# Side-chain swaps in a minibinder against a bacterial DNA-packaging protein

Target, a bacterial DNA-packaging protein or one domain of it: MTIEELYQAARIRVRKAVSDDLDADVRRVVNTAIADMKRIRIDDSWLSNPSDPLIVETILSYVKANYSIDTNAYPILSGIYDMNITKLKGDSRYFSVAPEPEQEEGGAPDDGMSDHIDSSGGEAGG

Starting binder, a helical design of 85 residues: SITLEEFIKAFLDFLKDNLPDLYDAFDSMFNAFRNESERDRAMFLYQLMFSPDMEDYAKQTLGDEDFDKFEEYRDILKKFVELVN

Modelled complex:
């Protein structure tokens, strides 16, 4: 997913009324989670546009715990985040460059294939 | 007998009704570990449900009757963990 889609997913997980101030704060908290994961040496290629389920849910768990820090549930929520971090630290894949998706990175190379619809080709070709 | 997926669904419903502050975090954890083996998923859940922090939170938050239900969920999970080990 893109980083913008991650910010939106995090905002939904907070389960608070949407506002510009909440959106800005959620983005800051997501970026803090990513910085902390970089600090434990997770390779940046896993974090720039996160798609791995454990990476994504670790970030979302951090966000949820952050907005629950004043509750009696916080130790359990923090424990879930710590468990996810421990799982990441135990898997050497996350310390090396992530496999790159080769399908679509930039603009589509459509000029050769073109969105030009040849209206005569399909029916006549029979 | 009950499957792990049926147990997880029932426990999430219990959390939603009785320990709602935990619901999103547990749901998130189940999603994060959805591709793990059944054994590993059961062991992760066991570590959380049997932790001292979880027990203290449940005792502080639930009435006696609902705490007994929470204990029933822990007993079911313990039996499940014994079966997959």
């Amino acid at each position: 997913m893109t980083i913008e889609e991650l910010y939106q997913a995090a905002r939904i997980r907070v389960r608070k009324a949407v506002s510009d101030d909440l959106d800005a704060d959620v983005r800051r908290v997501v970026n803090t989670a990513i910085a902390d994961m970089k600090r434990i040496r997770i390779d940046d290629s896993w974090l720039s546009n996160p798609s791995d389920p454990l990476i994504v849910e670790t970030i979302l768990s951090y966000v949820k715990a952050n907005y629950s820090i004043d509750t009696n549930a916080y130790p359990i929520l923090s424990g879930i985040y710590d468990m996810n971090i421990t799982k990441l630290k135990g898997d050497s894949r996350y310390f090396s460059v992530a496999p790159e998706p080769e399908q679509e990175e930039g603009g589509a190379p459509d000029d050769g294939m073109s969105d030009h619809i040849d209206s005569s080709g399909g029916e006549a070709g029979g | 007998s009950i499957t792990l997926e049926e147990f997880i669904k029932a426990f999430l419903d219990f959390l939603k009704d009785n320990l709602p502050d935990l619901y999103d975090a547990f749901d998130s954890m189940f999603n994060a570990f959805r591709n793990e083996s059944e054994r590993d998923r059961a062991m992760f859940l066991y570590q959380l449900m049997f932790s001292p922090d979880m027990e203290d939170y449940a005792k502080q938050t639930l009435g006696d009757e609902d705490f007994d239900k929470f204990e029933e969920y822990r007993d079911i999970l313990k039996k499940f963990v014994e079966l997959v080990n």

The site on the target was mostly helical. Ile76, Leu77, Ile80 and Met83 formed a nonpolar strip, with Asn72, Ala73 and Pro75 at one end and Lys87 at the other. Alongside it lay the target's Leu54 and a charged patch of Arg13, Arg15, Glu57 and Lys64. The binder faced this surface with its second, third and fourth helices and one loop.

All structures and outcomes here were computed, and no affinity was measured. Each variant was compared with the parent sequence, meaning the best design up to that point.

## Ala25→Ser and Glu36→Asp

Together, Ala25→Ser and Glu36→Asp strengthened predicted binding. On the binder's second helix, Ala25 had only grazed the target's Leu77 and Ile80. Serine kept those light contacts and also brushed the target's Arg13 and Lys64, so a small hydroxyl may suit this border between nonpolar and charged surface.

In the binder's loop, the shorter Asp36 preserved the salt bridge to target Lys87, while binder Leu22 gained packing against target Leu77. Neither swap was tested alone, so the credit belonged to the pair, and both were carried forward.

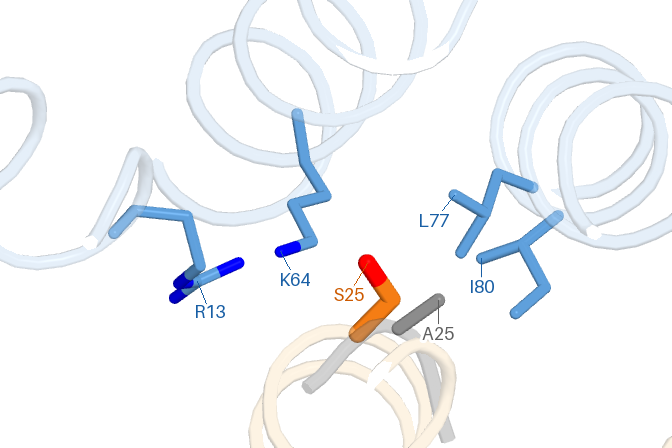
Ala25→Ser beside target Arg13, Lys64, Leu77 and Ile80, with the old side chain gray, the new one orange and target residues blue. These views use one predicted model apiece and draw its polar contacts as dashes; only those that persist from model to model count as bonds in the text.

## Leu22→Trp

The Leu22→Trp variant was predicted to be a far weaker binder than the parent sequence. Leu22, on the binder's second helix, had nestled against the target's Ile76 and Leu77. With tryptophan there, the binder could not be placed reliably on the target. The large, rigid indole probably did not fit a space suited to leucine, and Leu22 was retained.

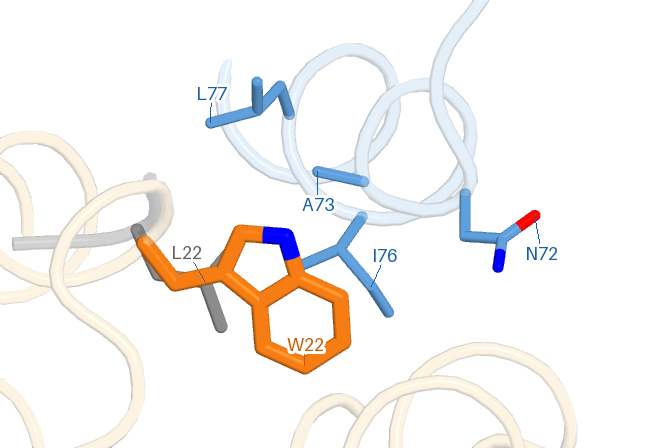
Leu22→Trp with target Asn72, Ala73, Ile76 and Leu77.

## Asp36→Ser

The Asp36→Ser form of the binder gripped the target less tightly in the model. The loop still reached target Lys87, but through a hydrogen bond in place of a salt bridge. A neutral hydroxyl lacks a carboxylate's charge attraction to lysine, which likely explained the loss. Asp36 stayed.

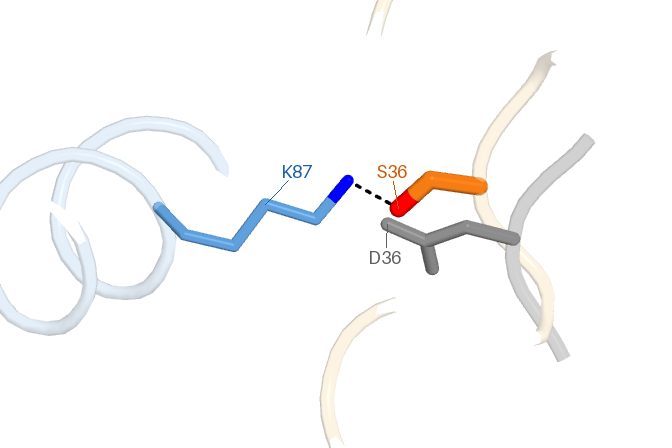
Asp36→Ser with target Lys87.

## Ala32→Glu and Leu48→Met

The combined effect of Ala32→Glu and Leu48→Met was to weaken predicted binding. On the binder's second helix, Glu32 lay against the same target residues as alanine had: Pro53, Leu54 and Glu57. On its third helix, Met48 kept leucine's contacts with target Ile80 and Met83 and extended to Ile76 and Gly79. Binder Tyr57 also came to rest against target Asp70.

The added contacts did not pay off. Placing an acid beside target Glu57 may have been costly, as may exchanging leucine for a more flexible chain. The two effects could not be separated, and both swaps were dropped.

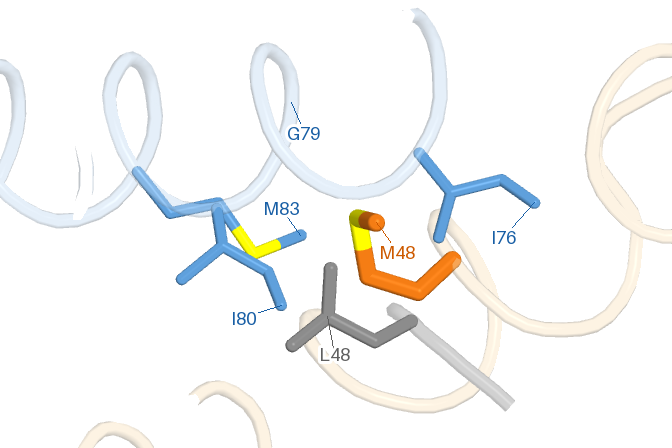
Leu48→Met among target Ile76, Gly79, Ile80 and Met83.

## Asp53→Leu

Asp53→Leu gave a weaker predicted binder than the parent sequence. Both side chains packed against target Pro75 from the binder's fourth helix, so leucine might have seemed the more natural partner for that nonpolar ring.

However, contacts shifted elsewhere. Binder Phe26 lost target Ile76, and binder Phe33 lost target Met83. Target Asp70 gained packing and a hydrogen bond from binder Tyr57, but also came close to the like-charged binder Asp21. This suggested a less favorable seating on the nonpolar strip, and Asp53 was kept.

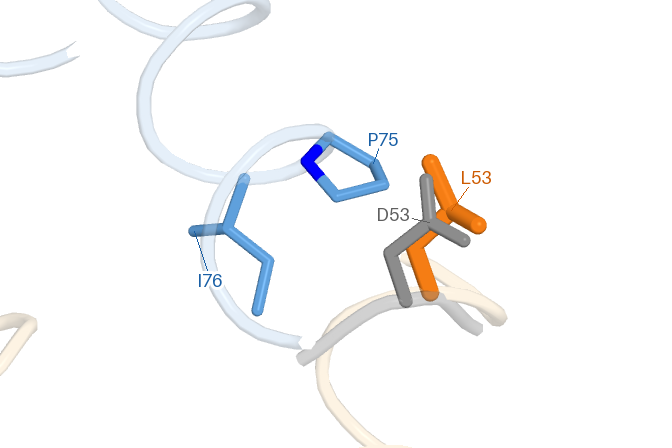
Asp53→Leu near target Pro75 and Ile76.

## Phe33→Met

The Phe33→Met form was predicted to hold the target more tightly. Phe33, on the binder's second helix, had packed against the target's Leu54, Met83 and Lys87, whereas methionine only skimmed Lys87. Packing was also lost between binder Asp24 and target Arg13, binder Ser28 and target Glu57, and binder Met29 and target Ile80.

These losses did not explain the gain, although a flexible chain may have been easier to accommodate than the ring. Met33 joined the parent sequence.

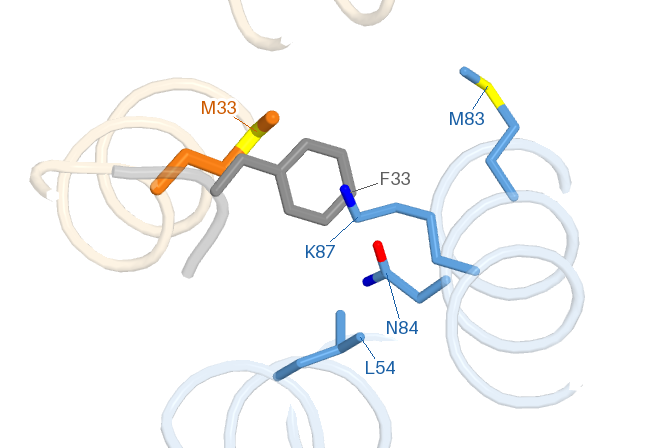
Phe33→Met with target Leu54, Met83, Asn84 and Lys87.

## Phe7→Leu

Phe7→Leu strengthened computed binding. Neither side chain made a lasting contact with the target from this position on the binder's first helix. Any benefit was presumably indirect, perhaps through the packing of the binder's own helices. Leu7 was carried forward.

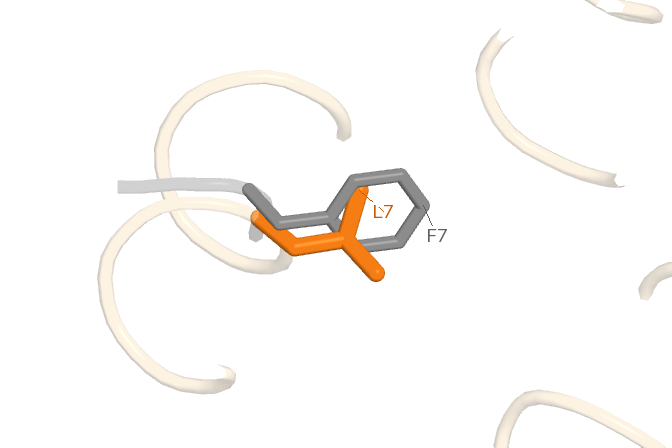
Phe7→Leu, with no target residue close enough to be drawn.

## Asp36→Gln and Asp53→Tyr

The variant carrying Asp36→Gln and Asp53→Tyr was a weaker predicted binder than the parent sequence. Binder Gln36 replaced the salt bridge to target Lys87 with a hydrogen bond, though binder Asp40 formed a new salt bridge to that lysine. Binder Tyr53 packed on target Pro75, as aspartate had. Once again, target Asp70 hydrogen-bonded to binder Tyr57 and sat near binder Asp21.

The result agreed with the earlier single swaps, in which removing either aspartate had hurt, but it did not show how the cost was divided. Neither swap was kept.

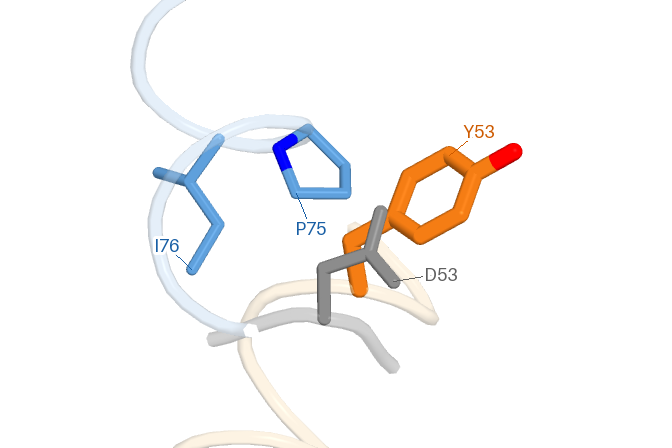
Asp53→Tyr near target Pro75 and Ile76.

## Leu48→Asp

The Leu48→Asp form had a far looser predicted grip on the target. Binder Leu48 had rested on the target's Ile80 and Met83, and with aspartate the model found no dependable bound arrangement. A carboxylate pressed onto this nonpolar surface would give up its water with no positive charge to compensate, a likely cause of the loss. Leu48 remained.

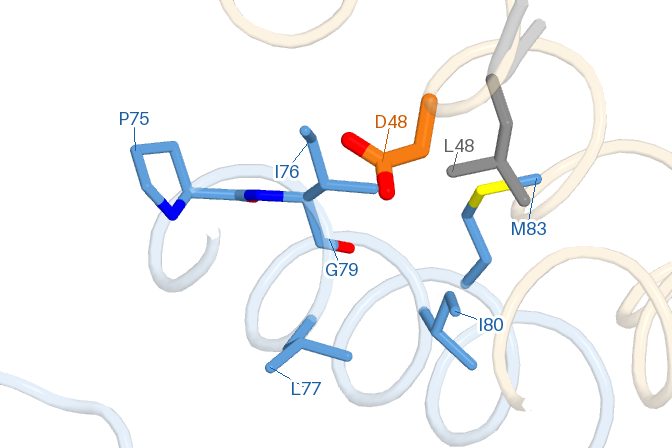
Leu48→Asp, laid onto the earlier design's pose, with target Pro75, Ile76, Leu77, Gly79, Ile80 and Met83.

## Asp36→Gln and Tyr57→His

Pairing Asp36→Gln with Tyr57→His greatly weakened predicted binding. Binder Gln36 again offered target Lys87 a hydrogen bond instead of a salt bridge. On the binder's fourth helix, Tyr57 had covered the target's Asn72, Ala73 and Ile76. Histidine kept Asn72 and Ile76 but lost Ala73, which binder Leu22 picked up.

The previous variant containing Gln36 had suffered less, hinting that the smaller, more polar ring contributed to this drop. His57 was never tested alone, however. Both swaps were discarded.

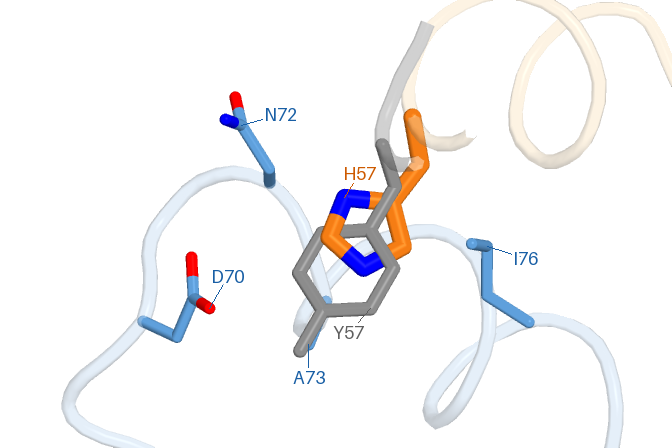
Tyr57→His with target Asp70, Asn72, Ala73 and Ile76.

## Leu48→Tyr

The Leu48→Tyr variant was modelled as a much weaker binder than the parent sequence. Tyrosine kept the packing on target Ile80 and Met83, added Gly79, and hydrogen-bonded to the target backbone at Gly79 and Ile80. Elsewhere, binder Asp24 regained target Arg13, while binder Phe44 lost target Lys87.

The new hydrogen bonding apparently could not make up for fitting a bulky ring and its hydroxyl against the target helix. Together with the aspartate result, this suggested that both size and nonpolar character mattered at binder position 48. Leucine stayed.

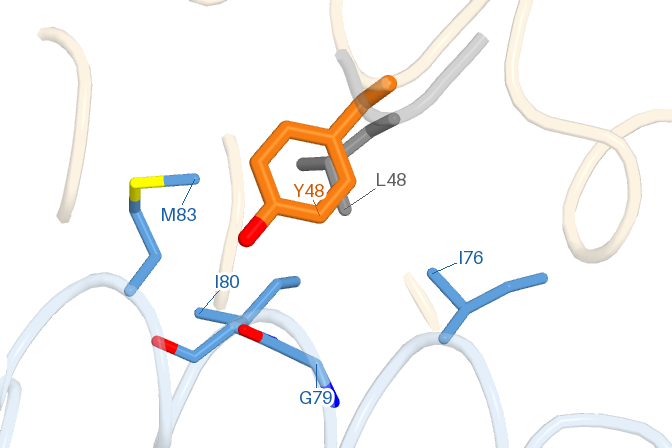
Leu48→Tyr among target Ile76, Gly79, Ile80 and Met83.

## Ser28→Gly

The Ser28→Gly form gripped the target more tightly in the prediction. Ser28, on the binder's second helix, had hydrogen-bonded to the target's Arg13 and Glu57, and glycine made only glancing contact with them. Nearby, binder Asp24 gained packing on target Arg13, binder Met29 on target Leu54, and binder Met33 on target Lys87. Binder Phe44 lost its contact with that lysine.

Glycine usually destabilizes a helix, but removing the side chain may have let this one settle more snugly against the target. Gly28 entered the parent sequence.

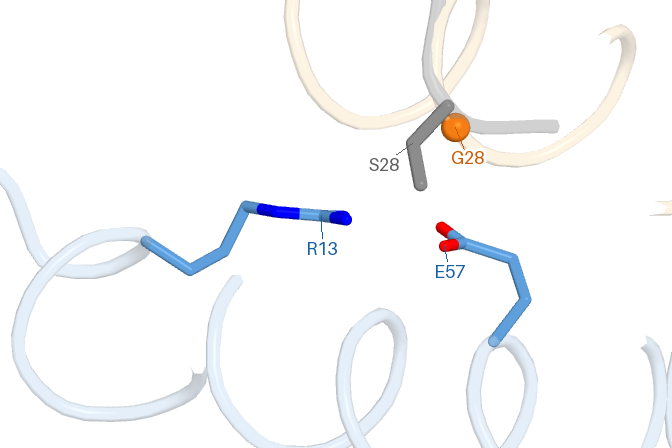
Ser28→Gly with target Arg13 and Glu57.

## Thr61→Asn

Thr61→Asn left predicted binding about where it was. Threonine, on the binder's fourth helix, had no consistent target contact, and asparagine just brushed target Asn72. Such a marginal contact probably offered little, and Thr61 was retained.

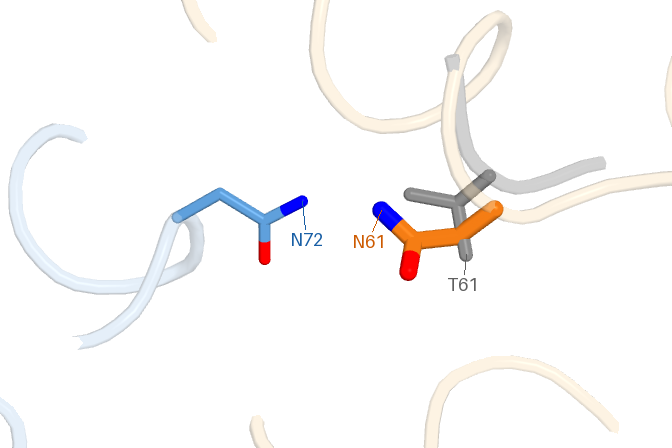
Thr61→Asn near target Asn72.

## Leu77→Ile

The variant with Leu77→Ile in the binder was predicted to be neither appreciably stronger nor weaker than the parent sequence. This position lay on the binder's fifth helix, and neither isomer engaged the target. A conservative swap away from the interface had little to act on, and it was not adopted.

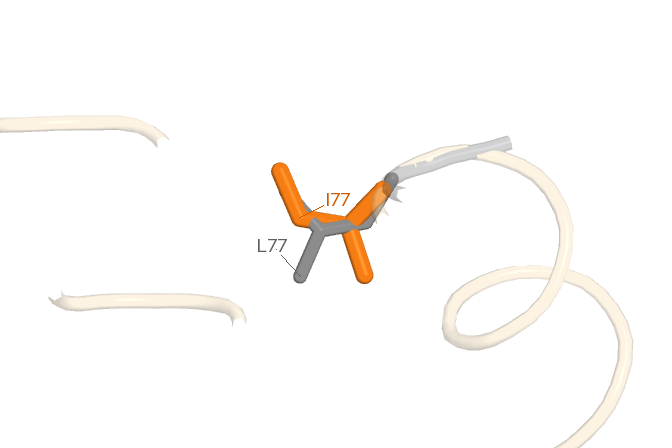
Leu77→Ile in the binder, with no target residue near enough to be drawn.

## Met43→Gln

The Met43→Gln form held the target about as tightly in the model. Although it shared the binder's third helix with Phe44 and Leu48, position 43 made no persistent target contact with either side chain. That probably explained why a polar residue was tolerated. Met43 stayed.

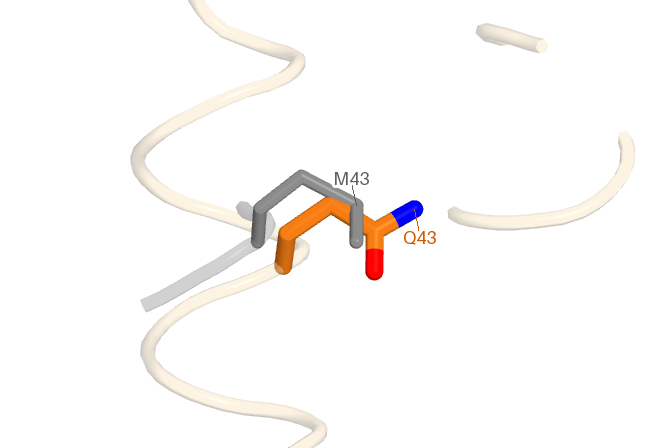
Met43→Gln, with no target residue within drawing range.

## Met29→Asn

Met29→Asn made little difference to predicted binding. On the binder's second helix, methionine had packed against the target's Leu54, Glu57 and Asn84. Asparagine kept the packing on Glu57 and hydrogen-bonded to the target's Glu57, Ser61 and Asn84.

Binder Asp24 gained a salt bridge to target Lys64, and binder Tyr57 a hydrogen bond to target Asp70. Against this, binder Asp21 approached Asp70 and binder Met33 lost target Lys87. Polar gains seemed roughly to balance the lost packing and added repulsion, and Met29 was kept.

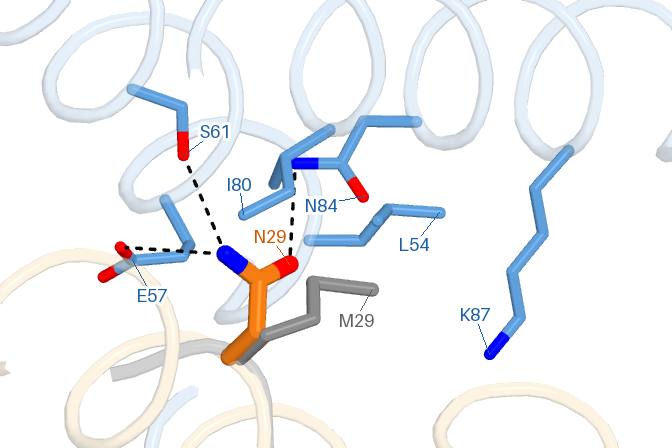
Met29→Asn with target Leu54, Glu57, Ser61, Ile80, Asn84 and Lys87.

## The resulting design

The best design overall carried Phe7→Leu, Ala25→Ser, Ser28→Gly, Phe33→Met and Glu36→Asp. It was predicted to bind far better than the starting binder, and its interface was modelled with confidence.

Final binder: SITLEELIKAFLDFLKDNLPDLYDSFDGMFNAMRNDSERDRAMFLYQLMFSPDMEDYAKQTLGDEDFDKFEEYRDILKKFVELVN

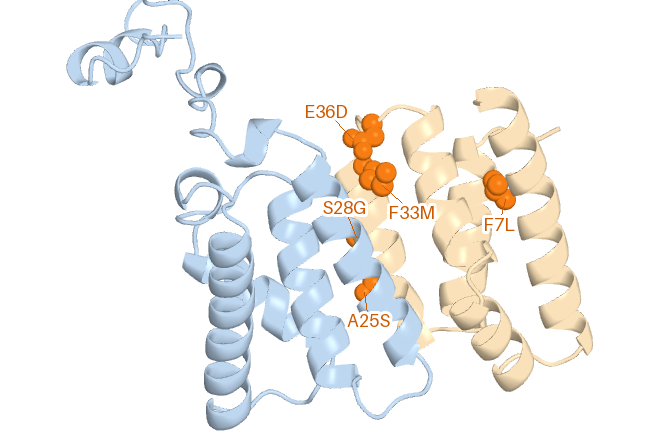
The whole final complex, with the target pale blue, the binder pale orange and side chains that differ from the start shown as orange spheres.

## What the target wants from a binder

The predictions favored nonpolar side chains of well-matched size along the target's Ile76, Leu77, Ile80 and Met83. Binder Leu22 and Leu48 were especially sensitive, with large predicted losses for tryptophan at 22 and for aspartate or tyrosine at 48. Binder Phe26, Phe44, Gln47 and Met54 completed this cover but were not varied. Binder Tyr57 lay over the target's Asn72, Ala73 and Ile76 and appeared worth keeping, on the evidence of a paired swap.

At the edges, the predictions favored an acid at binder position 36 facing target Lys87, and aspartate over leucine at 53 beside target Pro75. Binder Asp24 supplied a further salt bridge, to target Arg15. Along the binder's second helix, glycine was preferred to serine at 28 and methionine to phenylalanine at 33, while 29 accepted methionine or asparagine. Ser25 and Ala32 were supported only by paired swaps. Away from the interface, leucine was favored over phenylalanine at binder position 7.

The predictions argued against placing bulk or charge on the nonpolar strip, neutralizing binder position 36, and choosing a swap simply because it added contacts or hydrogen bonds.